A threonine on one of the target's helices sits at the heart of this site, offering a hydroxyl for hydrogen bonding and a methyl group for packing. The target is a type I restriction endonuclease from Bacillota, or possibly one domain of it, and its partner is a 91-residue minibinder.

Target: MFPNTSSGDKFIGDFITPKRGKNLLSKNAILGDVPVVAGGLEPSTYHNVSNTQAPVLAISASGANAGYVSLWNTPIWSSDSSYIDSSMTNDVYFWYVLLKKRQTEIFDTQTGSAQPHIYPQHIATMPITNISNDDISTFTNTVTPIFERIGHNKAENIRLSALRDTLLPKLMSGELDVSDIDL

Starting binder: SRRMEKKLRKAFIRFLDEVAKASGGDEELQERFLKAFLRFLRRLGKATPEEEERVLERYARDARRIAKEASGEVARIVEKYIKRFEKIMRQ

A model of the two together, with the target as the first chain:
């Protein structure tokens, strides 16, 4: 049922429509730890203020990757992207799973001849199976522990990979004493 | 049909982009058109072939009402896309 949500007489926009982000003018940018999410697969820079509340999903708006769906467990600044965040709904994880499952469909709806775009109306006009708000809420409650665990494991894996990639070459070359490893 | 609905959806996406440019990004205006279009698609999905023209005429009245509250440029864009929807639905 859940992965195959492309039929029925309802549309995503009957439930929710993503909000457009705001361009971040360079004169207003102050380096910080808030990811700035735009058209790419990775943050374009880091800022000191967010315009969203975690959890938040973002949908890249322009470029070759227009329509790319990402999930963030921390606040972000949405710039050349649109978003669905926890200020808009309690069900961000449901919408992330649904949109990510349909990622290819979103890419196929890109518009624009010179530069591809995905706007909130691309998402809002997507059909969805007849599903109730109670069904959406139940799904969210079921998967929340899973997504919270994934966020924890992702952060730990990034830390472990960085440690491995820094220390392993030094161990292989003989430049590092094992007493230098800080656990 | 699904094919007709896909074409209508693509046309509406372009319509709303043109409205956004013409209205300085007016989000409330865009939401009103979006709601009207979703009602149109829902009615169209339940309509017989004989009812399709009437369903489109209802959307056209809603869209023109919204355009009156906006601008002449938005009204021109609305008329352009009503004709586009007619062409798609005739196929």
């Amino acid at each position: 049922m859940f992965p195959n949500t492309s039929s029925g007489d309802k549309f995503i926009g009957d439930f929710i429509t993503p909000k457009r982000g705001k361009n971040l003018l360079s004169k207003n940018a102050i380096l910080g730890d808030v990811p700035v999410v735009a058209g790419g697969l990775e943050p374009s820079t880091y800022h000191n203020v967010s315009n969203t509340q975690a959890p938040v999903l973002a949908i890249s708006a322009s470029g070759a990757n227009a329509g790319y769906v990402s999930l963030w467990n921390t606040p972000i600044w949405s710039s050349d992207s649109s978003y669905i965040d926890s200020s808009m709904t309690n069900d961000v994880y449901f919408w992330y799973v649904l949109l990510k499952k349909r990622q290819t469909e979103i890419f196929d709806t890109q518009t624009g001849s010179a530069q591809p775009h995905i706007y909130p109306q691309h998402i809002a006009t997507m059909p969805i199976t007849n599903i109730s708000n109670d069904d959406i809420s139940t799904f969210t409650n079921t998967v929340t522990p899973i997504f919270e665990r994934i966020g924890h494991n992702k952060a730990e894996n990034i830390r472990l990979s960085a440690l491995r990639d820094t220390l392993l070459p030094k161990l292989m070359s003989g430049e590092l004493d094992v007493s230098d490893i800080d656990l | 049909s699904r094919r007709m609905e896909k074409k209508l959806r693509k046309a509406f996406i372009r319509f709303l982009d043109e409205v956004a440019k013409a209205s300085g990004g007016d989000e409330e205006l865009q939401e009103r058109f979006l709601k009207a279009f979703l009602r149109f698609l829902r009615r169209l999905g339940k309509a017989t072939p004989e009812e399709e023209e009437r369903v489109l005429e209802r959307y056209a009245r809603d869209a023109r009402r919204i355009a009156k509250e906006a601008s002449g440029e938005v009204a021109r864009i609305v008329e352009k896309y009503i004709k586009r929807f007619e062409k798609i639905m005739r196929q």

That threonine, T125, meets both the first and second helices of the binder. All structures here are computed, and each effect comes from a model's assessment of the interface, with nothing measured. Every mutant is built on and compared with the incumbent, the best design so far.

## R9I and L16Y

What happens when binder helix 1 takes both R9I and L16Y?

Prediction: The pair is expected to reduce affinity. In the incumbent, R9 hydrogen-bonds to the target's T125 and H122 backbone, while L16 rests against target Q121. Isoleucine's side chain cannot make such bonds, but the mutant has no reliable placement, and neither swap can be blamed alone.

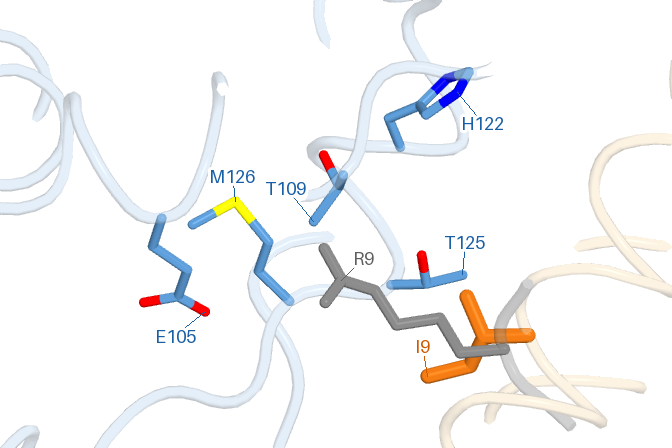
R9I, with the old side chain gray, the new one orange, and target residues including H122, T125 and M126 blue. Throughout, dashed lines are the polar contacts of just the one model drawn; only those that persist from model to model count as bonds in the text.

## A20Y

How does an aromatic ring fare further along helix 1, with A20Y?

Prediction: The modelled interaction gets stronger. Alanine has no steady partner, whereas tyrosine reaches the target's R20. Aromatic rings often sit well against arginine, which may explain the gain. This mutant becomes the incumbent.

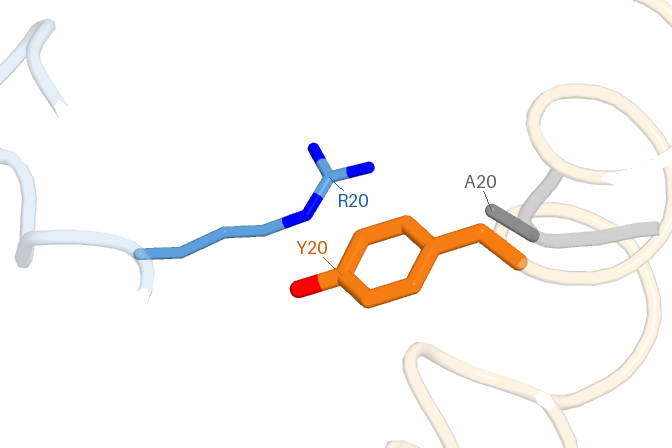
The binder's A20Y beside the target's R20.

## R9V and Y20E

What if R9V and Y20E enter helix 1 together?

Prediction: The combination is predicted to be very harmful. It removes both the arginine that bonds to target H122 and T125 and the ring that meets target R20. Glutamate could in principle pair with R20, but the complex is too uncertain to show this or to divide the blame.

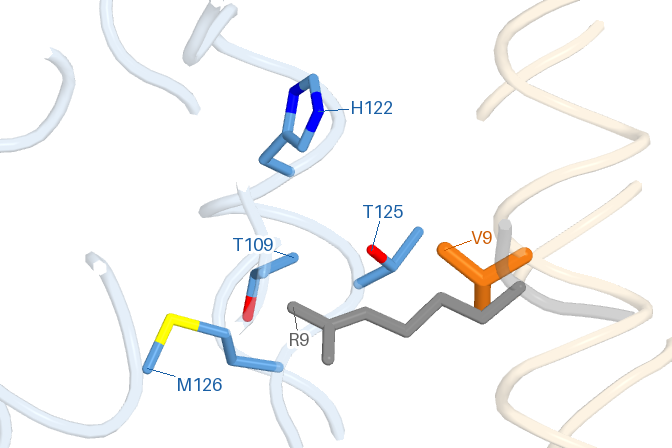
R9V with target T109, H122, T125 and M126.

## L38M

Does trading one hydrophobic side chain for another matter, with L38M in helix 2?

Prediction: The modelled interaction gets much weaker. Leucine nestles against the target's F11, G13 and T125. The longer, unbranched methionine may fit that surface poorly, though its own contacts cannot be read with confidence.

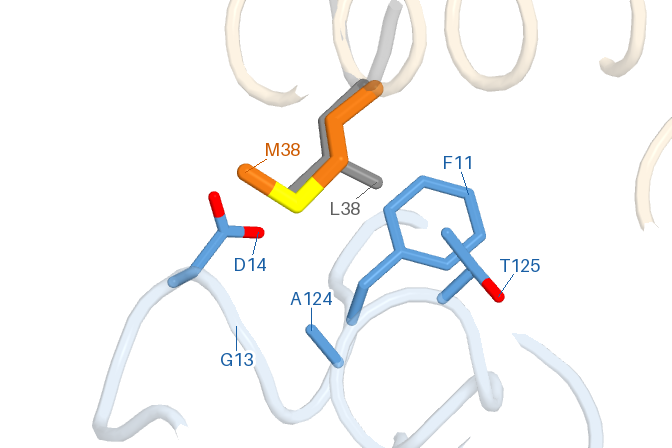
L38M near target F11, G13 and T125.

## L34M

And the same swap one turn earlier in helix 2, L34M?

Prediction: It is expected to reduce affinity sharply. L34 lies against the target's A124, and with methionine no dependable binding arrangement emerges. Since both side chains are nonpolar, shape or flexibility is the likelier cause.

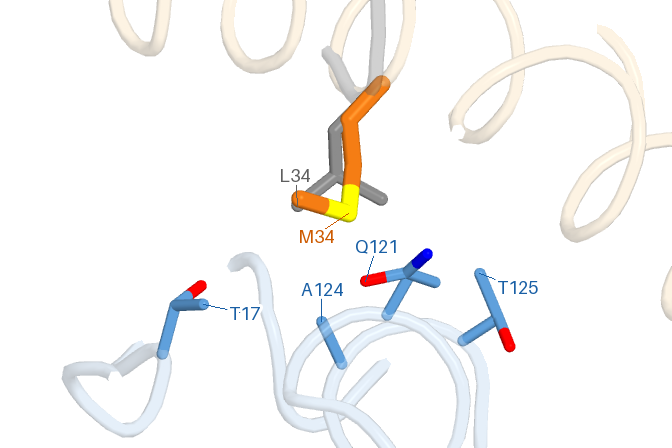
L34M near target Q121, A124 and T125.

## L38S

What does a small polar residue do in helix 2, with L38S?

Prediction: This swap is predicted to be very harmful. The binder's placement becomes uncertain, and serine is probably too short and polar to cover target F11, G13 and T125. Taken with methionine, it suggests that the position needs both nonpolar bulk and a particular shape.

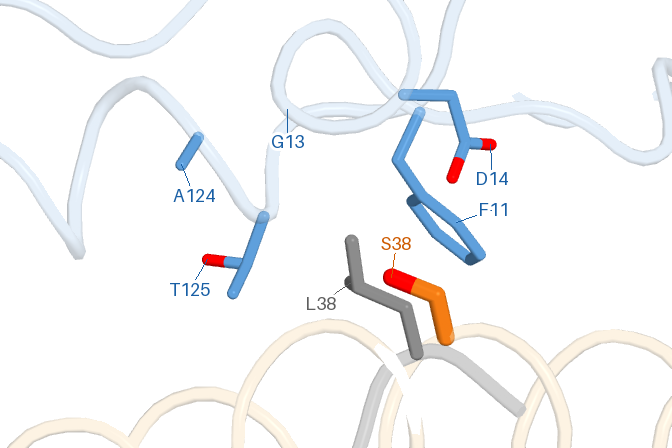
L38S with target F11, G13 and T125.

## R9V

What does R9V do by itself, with the binder's Y20 left in place?

Prediction: The modelled interaction gets far weaker. Valine lacks the reach and the side-chain donors to bond with target H122 and T125, and no trustworthy complex results. R9V thus suffices for a large loss, leaving the effect of Y20E unknown.

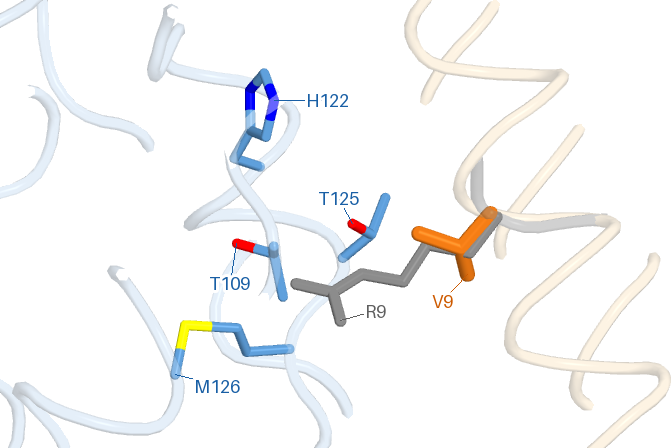
R9V laid onto the earlier design's pose, near target H122, T125 and M126.

## I13M

How does the middle of helix 1 respond to I13M?

Prediction: The swap is expected to reduce affinity greatly. I13 presses against the target's Q121 and H122, with a backbone hydrogen bond to Q121. The mutant's contacts are unresolved, but compact, branched isoleucine may brace this spot better than flexible methionine.

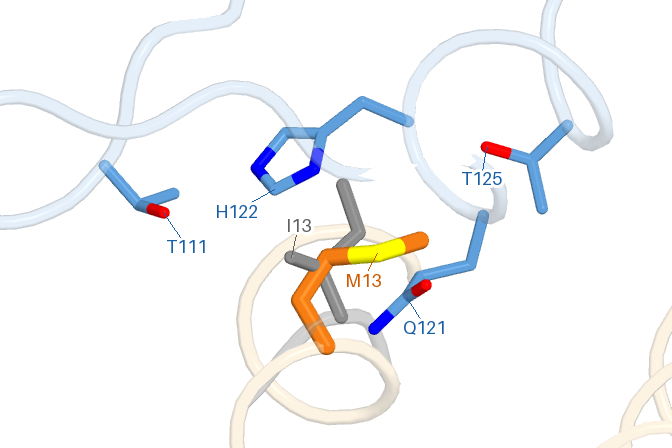
I13M among target T111, Q121, H122 and T125.

## L16S

What follows from shortening a helix 1 side chain with L16S?

Prediction: The swap is predicted to be very helpful. Serine touches target Q121, as leucine does. Elsewhere, binder F12 now meets Q121 and binder K35 hydrogen-bonds to the target's G13 backbone, while I13 loses its backbone bond to Q121. Perhaps leucine crowds Q121 and a smaller residue lets the helices settle. This mutant is the new incumbent.

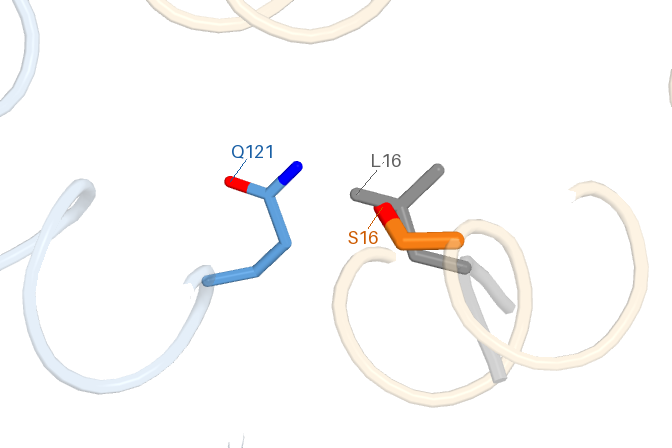
L16S beside target Q121.

## S16A and R42K

What comes of combining S16A in helix 1 with R42K in helix 2?

Prediction: Together they are expected to enhance affinity. Alanine keeps the contact with target Q121, so the hydroxyl seems dispensable. Lysine preserves arginine's salt bridge to target D14 and leans on target F11 instead of D9. The binder's I13 regains its backbone bond, while the new F12 and K35 contacts disappear. Neither swap earns sole credit, and both pass into the incumbent.

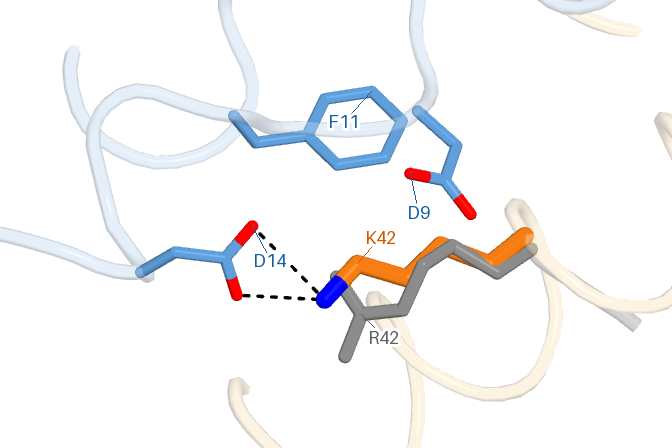
R42K with target D9, F11 and D14.

## R9N

How does a neutral hydrogen-bonding residue compare with arginine, in R9N?

Prediction: The modelled interaction becomes much weaker. Asparagine only grazes target T125, giving up the bonds to H122 and T125 and the packing against M126. Binder F12 and Q30 pick up contacts with target Q121 as I13 loses its bond there. Polarity without arginine's length and charge appears insufficient.

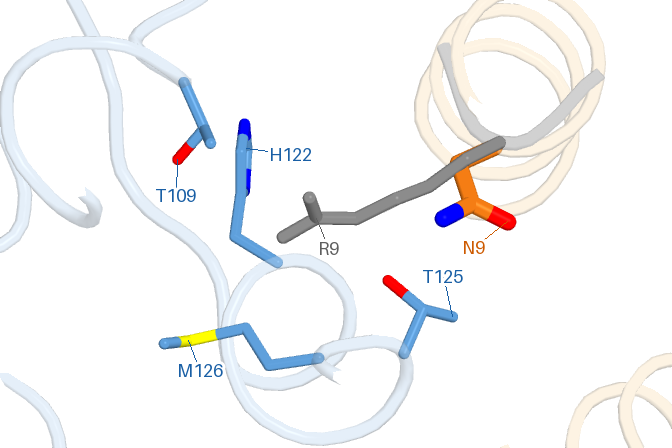
R9N near target H122, T125 and M126.

## S1V

Does S1V, at the binder's N-terminus, make a difference?

Prediction: It is predicted to be harmless, with no clear benefit. Neither serine nor valine holds a lasting contact with the target from this loop position. The incumbent keeps its serine.

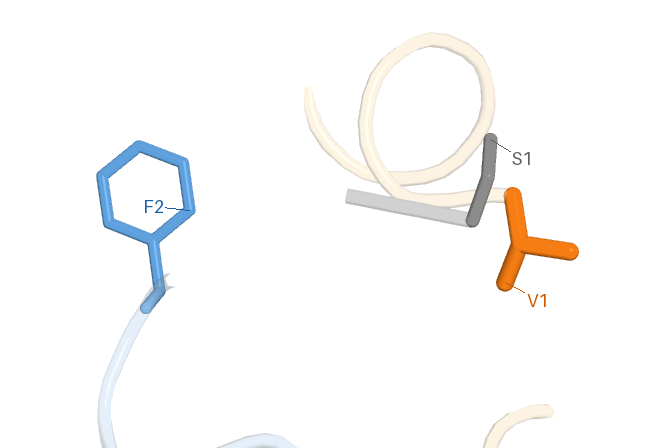
S1V with the target's F2.

## A16L and E31N

What about A16L in helix 1 alongside E31N in helix 2?

Prediction: The pair is expected to reduce affinity substantially. Leucine still touches target Q121, but E31's hydrogen bond to target T17 dwindles to a glancing contact with the shorter asparagine. The result fits a preference for small residues at binder position 16, although either swap could drive it.

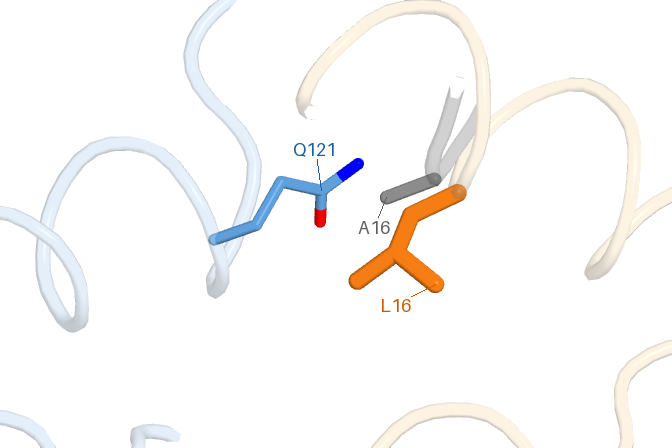
A16L beside target Q121.

## D17W

What happens when D17W puts a large ring system on helix 1?

Prediction: This mutant's modelled interaction is far weaker. Both side chains lie against the target's Y119. Around target Q121, binder I13 loses its backbone bond while F12 and Q30 gain contacts. Tryptophan's bulk may nudge the binder aside, but the contacts alone do not explain so large a loss.

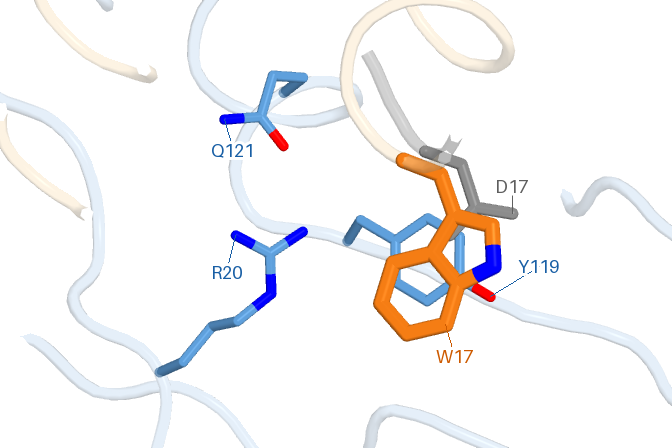
D17W among target R20, Y119 and Q121.

## R2P

How does proline fare at the start of helix 1, with R2P?

Prediction: It is predicted to be harmful. Arginine merely brushes the target's M1, and proline has no steady partner. So faint a contact explains little, and the lost charge or an altered helix start may matter more.

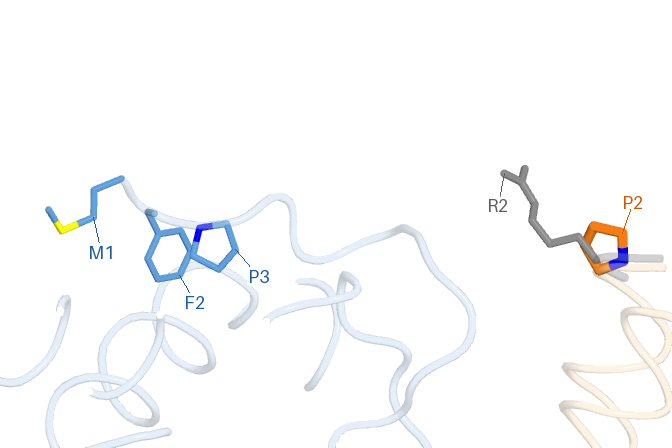
R2P near target M1, F2 and P3.

## R9H and A16L

What results from pairing R9H with A16L in helix 1?

Prediction: These swaps are expected to reduce affinity steeply. Histidine probably cannot span arginine's distance to target H122 and T125, and leucine restores bulk beside target Q121. With no reliable structure for the complex and neither swap isolated, both explanations remain tentative.

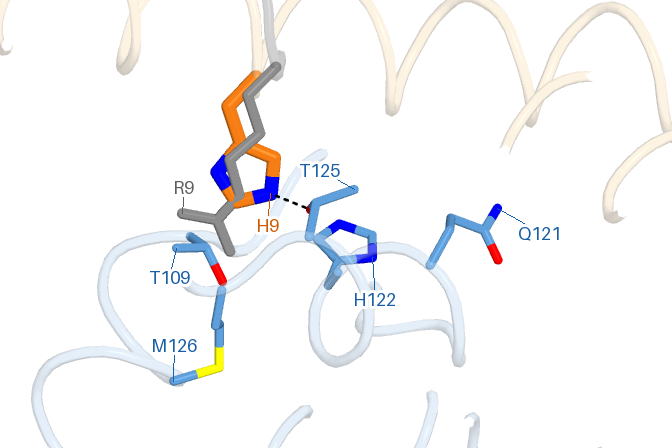
R9H with target Q121, H122, T125 and M126.

## What this target wants

The best design carries L16A, A20Y and R42K, and its modelled interaction is far stronger than the starting binder's, with a confidently predicted interface.

Final binder: SRRMEKKLRKAFIRFADEVYKASGGDEELQERFLKAFLRFLKRLGKATPEEEERVLERYARDARRIAKEASGEVARIVEKYIKRFEKIMRQ

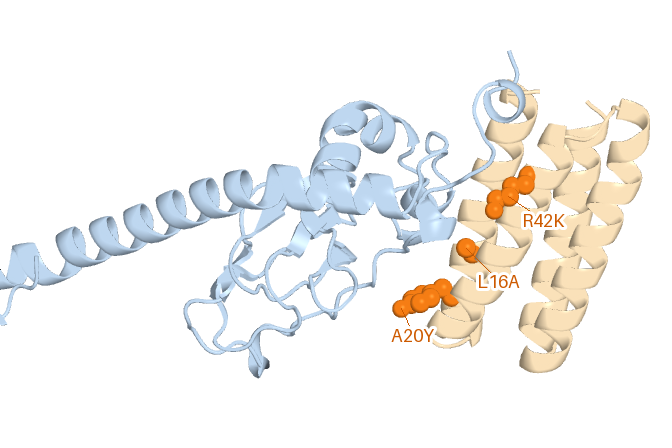
The whole final complex, with the target pale blue, the binder pale orange, and the L16A, A20Y and R42K side chains as orange spheres.

On binder helix 1, the predictions favor arginine at position 9, long enough to bond with the target's T125 and H122 backbone. Beside it, binder F12 covers T125 and branched I13 fits against Q121 and H122. Position 16 does best small, as alanine or serine, while D17 meets target Y119 and a tyrosine at position 20 reaches target R20.

On helix 2, they favor leucines at 34 and 38, the first against target A124 and the second against F11, G13 and T125. Binder F37 and L41 extend this packing but are untested. The favored design also has E31 bonding to target T17 and a positive charge at 42 facing target D14, though neither position is varied alone.

The predictions argue against shorter, uncharged replacements for binder R9, methionine at 13, 34 or 38, serine at 38, bulk at 16, tryptophan at 17 and proline at 2. Around T125, they favor side chains of a particular reach and shape over those that merely share the same polarity.